A lysine on a loop of the target, a DUF5655 domain-contain protein, marks this arginine-rich site: the starting nanobody meets it with CDR1, CDR2 and framework alike.

Target sequence: MSAAIDEYLAGKDPDATERLLQFRDLVLACGEVDERVHRTEIAWARARVFAAAFIYSSRLEIALDLRRRVHHPQLREAFPTTKTVITHRLTITSGDQLDDTLAALLAEAYDTVGPGTRTR

Starting nanobody: QVQLQESGGGLVQAGDSLRLSCTTSGSTFIIDENGWFRQAPGEEREFGASIDSDGDTDYADSVKGRFTISRDNAKNTVYLQMNSLKAEDTAVYYCAALITILNEDPLERHYWGQGTQVTVSS

Predicted starting complex, target first:
Amino acid sequence: MSAAIDEYLAGKDPDATERLLQFRDLVLACGEVDERVHRTEIAWARARVFAAAFIYSSRLEIALDLRRRVHHPQLREAFPTTKTVITHRLTITSGDQLDDTLAALLAEAYDTVGPGTRTR
Amino acid sequence: QVQLQESGGGLVQAGDSLRLSCTTSGSTFIIDENGWFRQAPGEEREFGASIDSDGDTDYADSVKGRFTISRDNAKNTVYLQMNSLKAEDTAVYYCAALITILNEDPLERHYWGQGTQVTVSS
């Protein structure tokens, strides 16, 4: 475990910590990713950030960026952040909410937003 | 790091014009896209206007023909000229940018300003 992620998790609610590590496993399963640990959140990127998470009290808040609006039972809000990208914020309170549907959305974010806007 | 700072909001009468400004400052960066978004009370934040690195602009239908986005690259400042304002334009206006900071591990990431209130009275 990296020192940065351990430092972020220090003092956090144990159940929310478990949910964050489960979510992180789903993100890492998408492929190679750049993990950036900040004081207030963790962000994941390829050339561009496509997912993020933070712990608030006993729950996990996640964000994932897609080039379309999607629906999800845990969706709290969705809003555009650029002309073509919509950020979706979900609240996760149990491990069964970190399911195959969410994993598929993460893979879509990884593939469609993660590469960024620059031409190769 | 980078920061976005909006200015120019205020209280105006329907039919008036107002110009918002947003300046990006901080580390050495490339701005991939600037945008203006707005959020009325009780509503979701919505797209208003964008300008990309080539200078191509786009607008939401509700503001097309009344609002104009422009940019001064020398000042890293994006503007929103709002003409023929209506009560429906009352909202907090946020500037946003898709930015790559030029450091040893650059990433494209969106950044938001703090917002500036525009209130249009009838």

All structures and binding changes here are computed predictions, not observations. Numbering is sequential along each chain and follows no antibody scheme. Mutated residues are the binder's, and the partners they touch are the target's.

Leu107 in CDR3 rests against the target's Arg36 and Ala45. Is the variant with tryptophan in place of Leu107 the better binder?

Prediction: No, it is worse. Tryptophan finds no stable contact, the pose shifts, and the binder's Glu33 and Asp105 lose their hydrogen bonds to the target. The ring is probably too bulky.

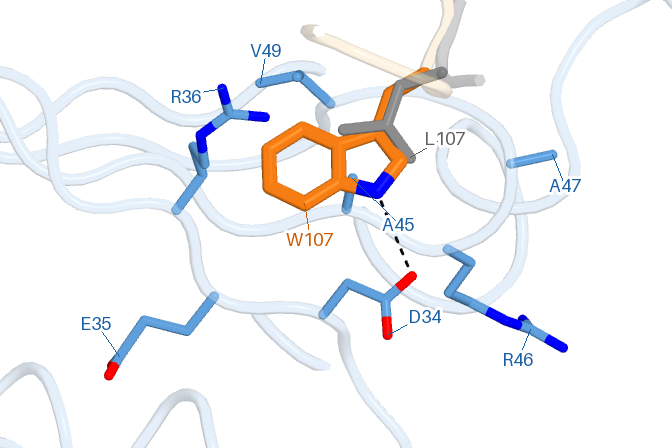
Tryptophan in place of Leu107 near Arg36 and Ala45, with the old side chain gray, the new one orange and target residues blue. Each close-up shows one of several predicted models, with close polar atoms joined by dashes; the text goes by what most predictions agree on, which may be fewer bonds.

Asp32 in CDR1 lies against Arg118 and forms a salt bridge with it. Would valine in place of Asp32 be a step backward?

Prediction: Yes, modelled binding worsens. Valine touches Thr117 instead, which apparently cannot repay the lost charge pair.

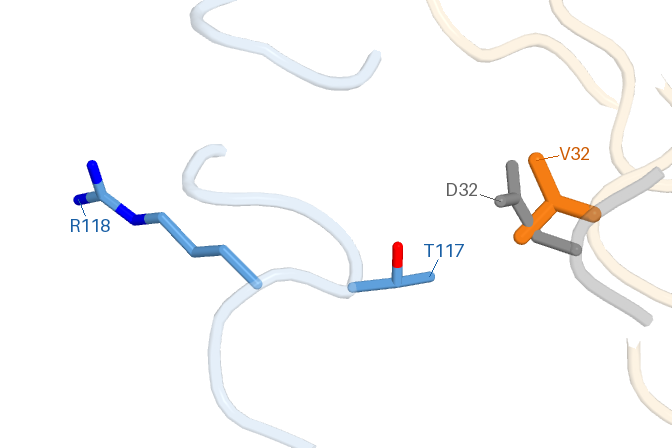
Valine in place of Asp32, near the target's Thr117 and Arg118.

Leu98 in CDR3 sits against Arg48 and Thr82. Would phenylalanine in place of Leu98 leave binding unaffected?

Prediction: No, computed binding drops sharply, and the binder cannot be placed reliably. The rigid ring may not fit where leucine does.

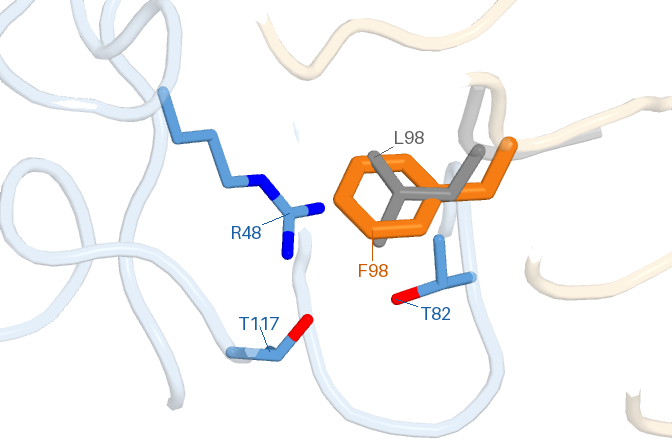
Phenylalanine in place of Leu98, near the target's Arg48 and Thr82.

Next to Leu107 and its partners Arg36 and Ala45, the binder's Glu108 pairs its backbone with those of Ala47 and Val49, touches Arg48, Gly116 and Thr117, and hydrogen-bonds to Thr117. Is the variant with glutamate in place of Leu107 and methionine in place of Glu108 better?

Prediction: No, it is far worse, with no dependable pose. Losing either nonpolar packing or side-chain hydrogen bonding could be responsible.

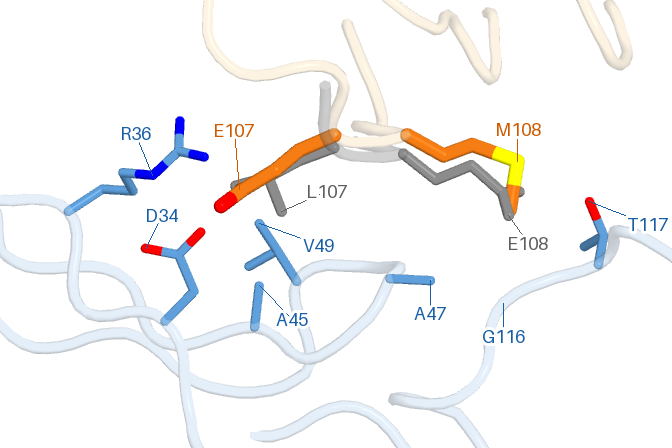
Glutamate in place of Leu107 and methionine in place of Glu108, overlaid near the target's Arg36 and Thr117.

Asp105 in CDR3 hydrogen-bonds to Arg36 through its backbone, while Glu108 reaches Thr117. Would asparagine in place of Asp105 and glutamine in place of Glu108 be a step backward?

Prediction: No, a step forward, and this variant becomes the running best. Both positions keep their hydrogen bonds, although Gln108 no longer packs against Gly116 or Thr117 and the binder's Asp58 loses its salt bridge to Lys83. Neither replaced charge seems necessary, but the contacts do not explain the gain or assign it to one mutation.

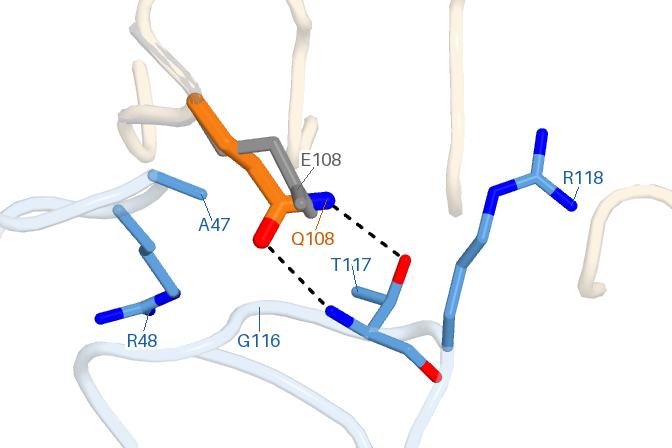
Glutamine in place of Glu108, near the target's Arg48 and Thr117.

Glu33 in CDR1 touches Lys83 and hydrogen-bonds to its backbone. Is it true that tryptophan in place of Glu33 leaves binding unaffected?

Prediction: No, expected binding falls steeply and no trustworthy pose emerges. Tryptophan probably crowds the loop while removing a hydrogen-bond acceptor.

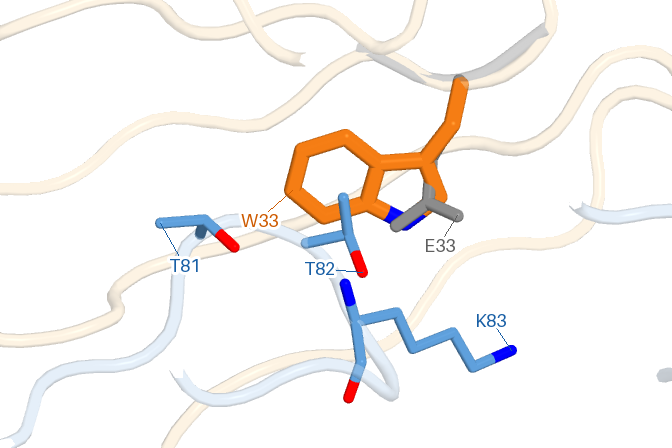
Tryptophan in place of Glu33, overlaid near the target's Thr82 and Lys83.

Asn103 in CDR3 makes no lasting contact with the target. Does serine in place of Asn103 make a better binder?

Prediction: No, a far worse one, whose placement is uncertain. Contacts do not explain this; asparagine may help shape the loop.

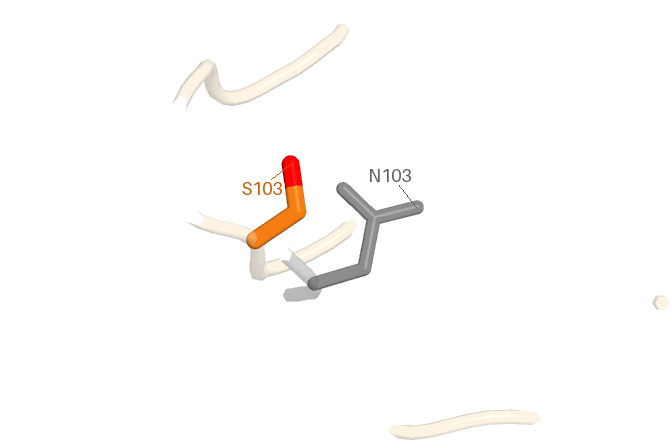
Serine in place of Asn103, overlaid on the earlier pose, with no target residue close enough to draw.

In CDR3, Pro106 grazes Ala47, and Leu107 now lies against Arg36, Arg48 and Val49. Would asparagine in place of Pro106 and isoleucine in place of Leu107 set the binder back?

Prediction: Yes, modelled binding worsens greatly, leaving no reliable pose. Either removing proline's constraint or moving the branch nearer the backbone could disturb the loop; this variant cannot separate them.

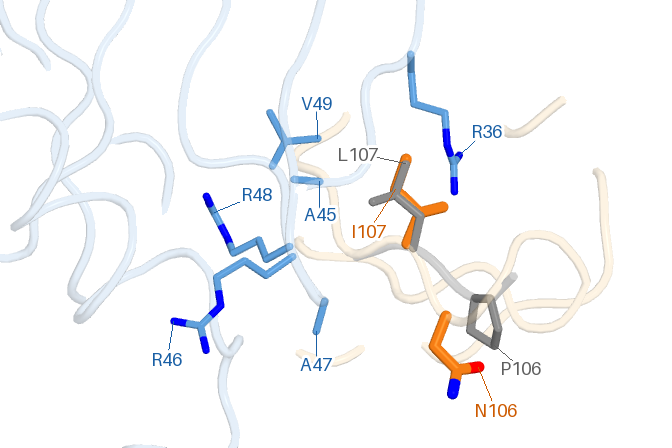
Asparagine in place of Pro106 and isoleucine in place of Leu107, overlaid near the target's Arg36 and Ala47.

Asp58 in CDR2 rests against Lys83. Would glutamine in place of Asp58 leave binding unchanged?

Prediction: No, computed binding drops. Glutamine only brushes Lys83. A short acid probably suits this lysine even without a steady salt bridge.

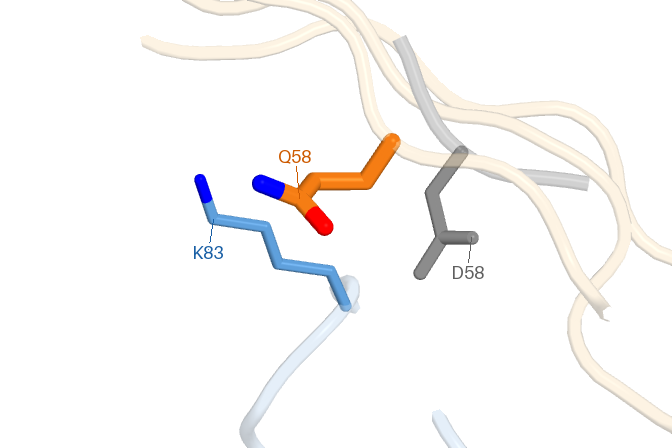
Glutamine in place of Asp58, near the target's Lys83.

Leu107 contacts Arg36, Arg48 and Val49. Is the variant with arginine in place of Leu107 the better binder?

Prediction: No, it is far worse and cannot be positioned with confidence. A long, positive side chain among target arginines is likely repelled.

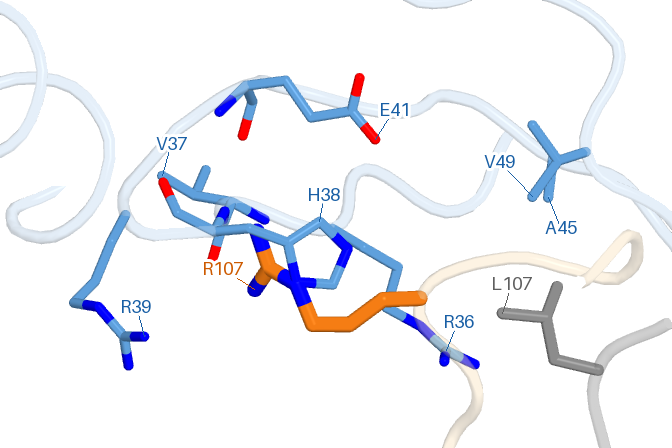
Arginine in place of Leu107, overlaid near the target's Arg36 and Val49.

In the running best, Leu98 touches Arg48, Thr82 and Thr117. Would phenylalanine in place of Leu98 be a step backward in this setting?

Prediction: Yes, a large one, again without a dependable pose. The repeat suggests a local limit on size or shape.

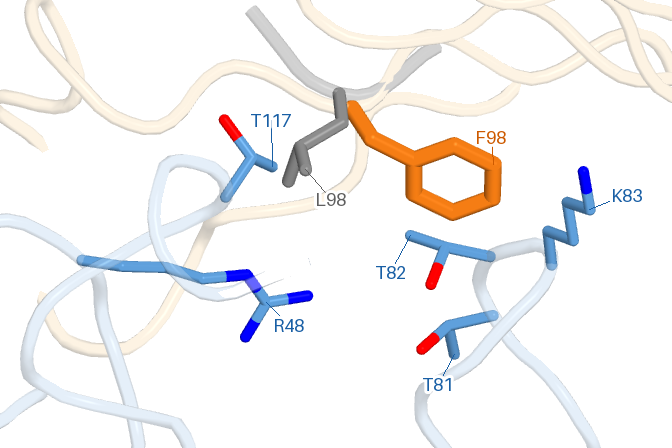
Phenylalanine in place of Leu98, overlaid near the target's Arg48, Thr82 and Thr117.

Ser50 in CDR2 skims Lys83, as Pro106 does Ala47. Is binding unaffected by tyrosine in place of both Ser50 and Pro106?

Prediction: No, expected binding drops heavily and the complex is poorly defined. Either ring might crowd a spot that holds a small residue.

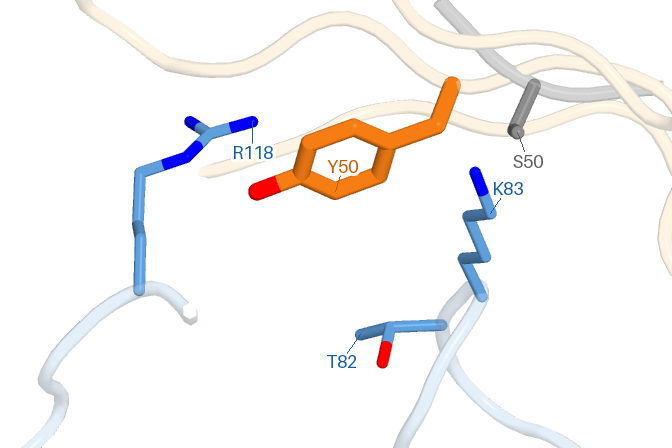
Tyrosine in place of Ser50, near the target's Thr82 and Lys83.

His110 in CDR3 leans on Thr81. Does threonine in place of His110 make a better binder?

Prediction: Yes, and the mutation joins the running best. Threonine keeps the Thr81 contact, and the binder's Glu33 regains packing against Thr82. The smaller side chain may let this strand settle closer.

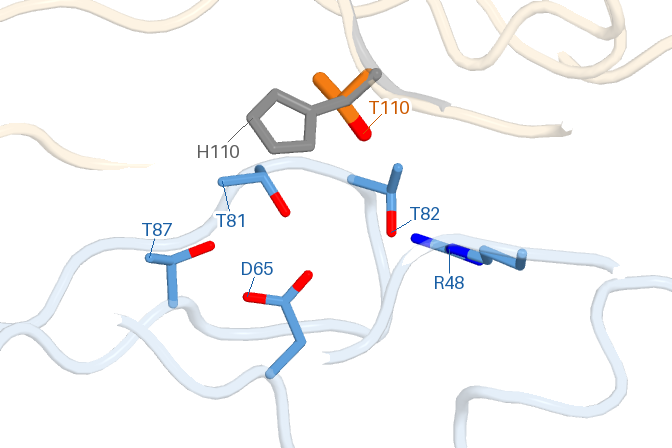
Threonine in place of His110, near the target's Thr81 and Thr82.

Leu98 meets Arg48 and Thr82, and Thr110 meets Thr81. Would aspartate in place of Leu98 and asparagine in place of Thr110 be a step backward?

Prediction: Yes, modelled binding worsens greatly. Neither new residue holds a contact and the pose moves, although the binder's Asp58 recovers its salt bridge to Lys83. Lost packing at one or both positions probably outweighs that bridge.

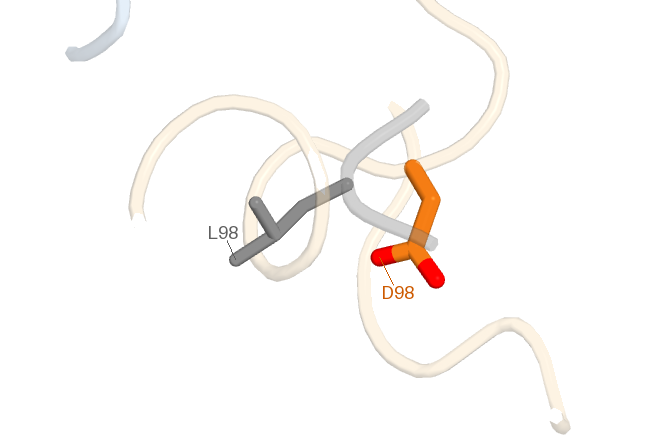
Aspartate in place of Leu98, with the old binder overlaid on the new pose and no target residue close enough to draw.

Gln108 pairs its backbone with Ala47 and Val49, touches Arg48 and hydrogen-bonds to Thr117. Would phenylalanine in place of Gln108 leave binding unaffected?

Prediction: No, computed binding falls sharply, with no credible pose. The ring cannot reproduce the amide's hydrogen bonds, and its bulk may disrupt the backbone pairing.

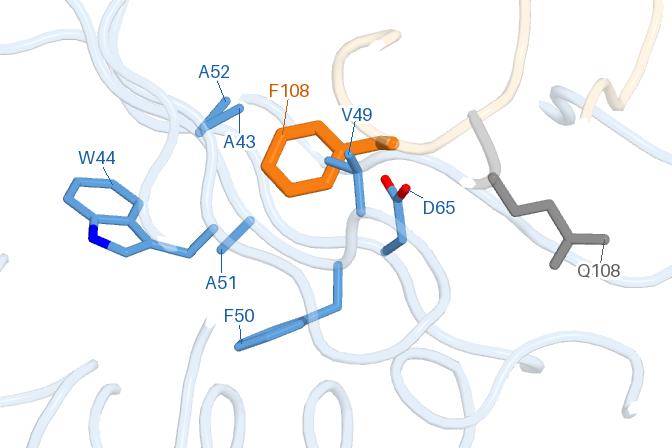
Phenylalanine in place of Gln108, overlaid near the target's Ala43 and Val49.

Ser50 lightly touches Lys83, and Thr110 rests on Thr81. Is the variant with threonine in place of Ser50 and leucine in place of Thr110 better?

Prediction: No, it is far worse, and its position is unresolved. Both mutations add bulk, so either could cause crowding.

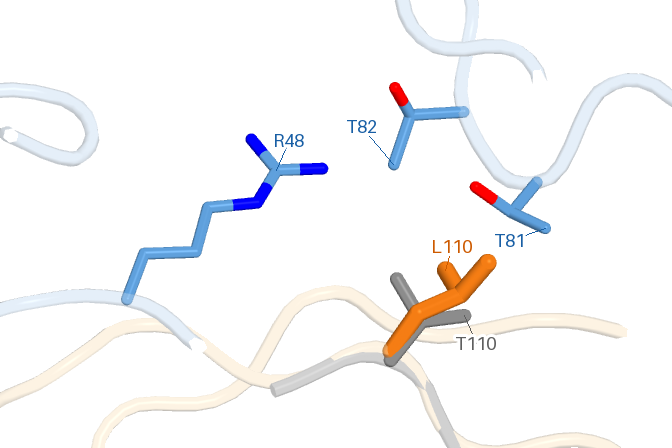
Leucine in place of Thr110, overlaid near the target's Arg48 and Thr81.

Pro106 makes only glancing contact with Arg36 and Ala47. Would asparagine in place of Pro106, on its own, be a step backward?

Prediction: No, a step forward, and it becomes the running best. Asparagine merely grazes Ala47, but the binder's Glu104 takes over the backbone hydrogen bond to Arg36 from Asn105 and adds a salt bridge. The binder's Asp58 also regains its bridge to Lys83. Removing proline plausibly lets the loop rearrange. This points to isoleucine as the trouble in the earlier pairing, although position 110 also differs between the two variants.

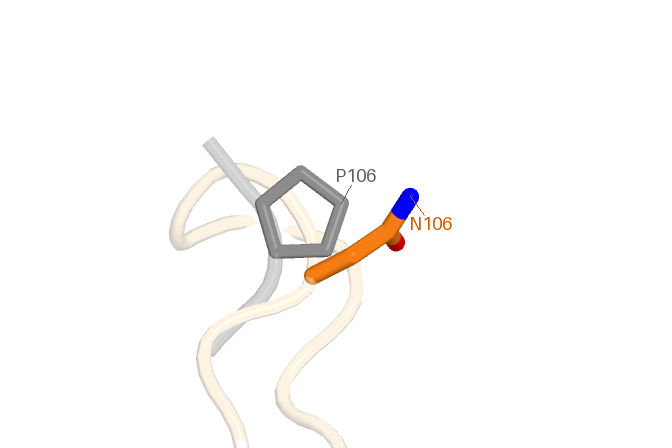
Asparagine in place of Pro106, with no target residue close enough to draw.

The best design overall carries asparagine in place of both Asp105 and Pro106, glutamine in place of Glu108 and threonine in place of His110. It is predicted to bind far better than the start, through a confidently modelled interface.

Final nanobody: QVQLQESGGGLVQAGDSLRLSCTTSGSTFIIDENGWFRQAPGEEREFGASIDSDGDTDYADSVKGRFTISRDNAKNTVYLQMNSLKAEDTAVYYCAALITILNENNLQRTYWGQGTQVTVSS

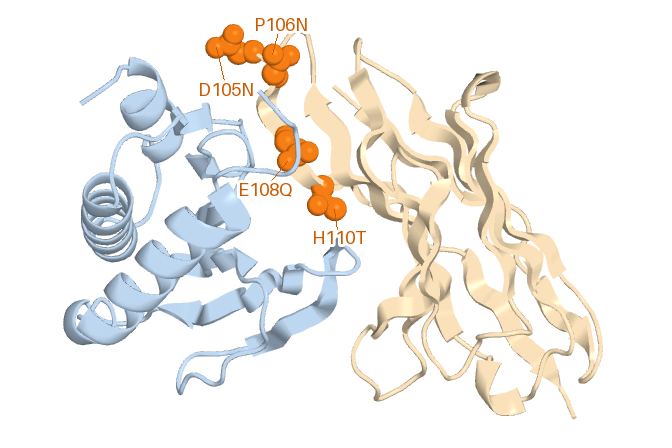
The final complex, with the target pale blue, the binder pale orange and side chains that differ from the start as orange spheres.

The predictions favor acids facing the target's positive charges: the binder's Asp32 at Arg118, Asp58 at Lys83 and Glu104 at Arg36, with Glu33 bonding to the Lys83 backbone. In CDR3 they favor leucine at 98 and 107 for packing against arginines, a polar residue such as glutamine at 108 to reach the target's Thr117, compact threonine at 110, and asparagine over proline at 106. The binder's Phe37, Phe47 and Trp112 cover the target from Phe79 to Lys83, and its Glu44 and Arg109 pair with Arg69 and Glu41, though no variant tests them.

The predictions disfavor aromatic rings at binder positions 33, 98, 107 and 108, positive charge at 107, and loss of the acids at 32 and 58. Enlarging the binder's Ser50 is suspect, though tried only alongside other mutations, and its Asn103 is best kept despite having no lasting contact.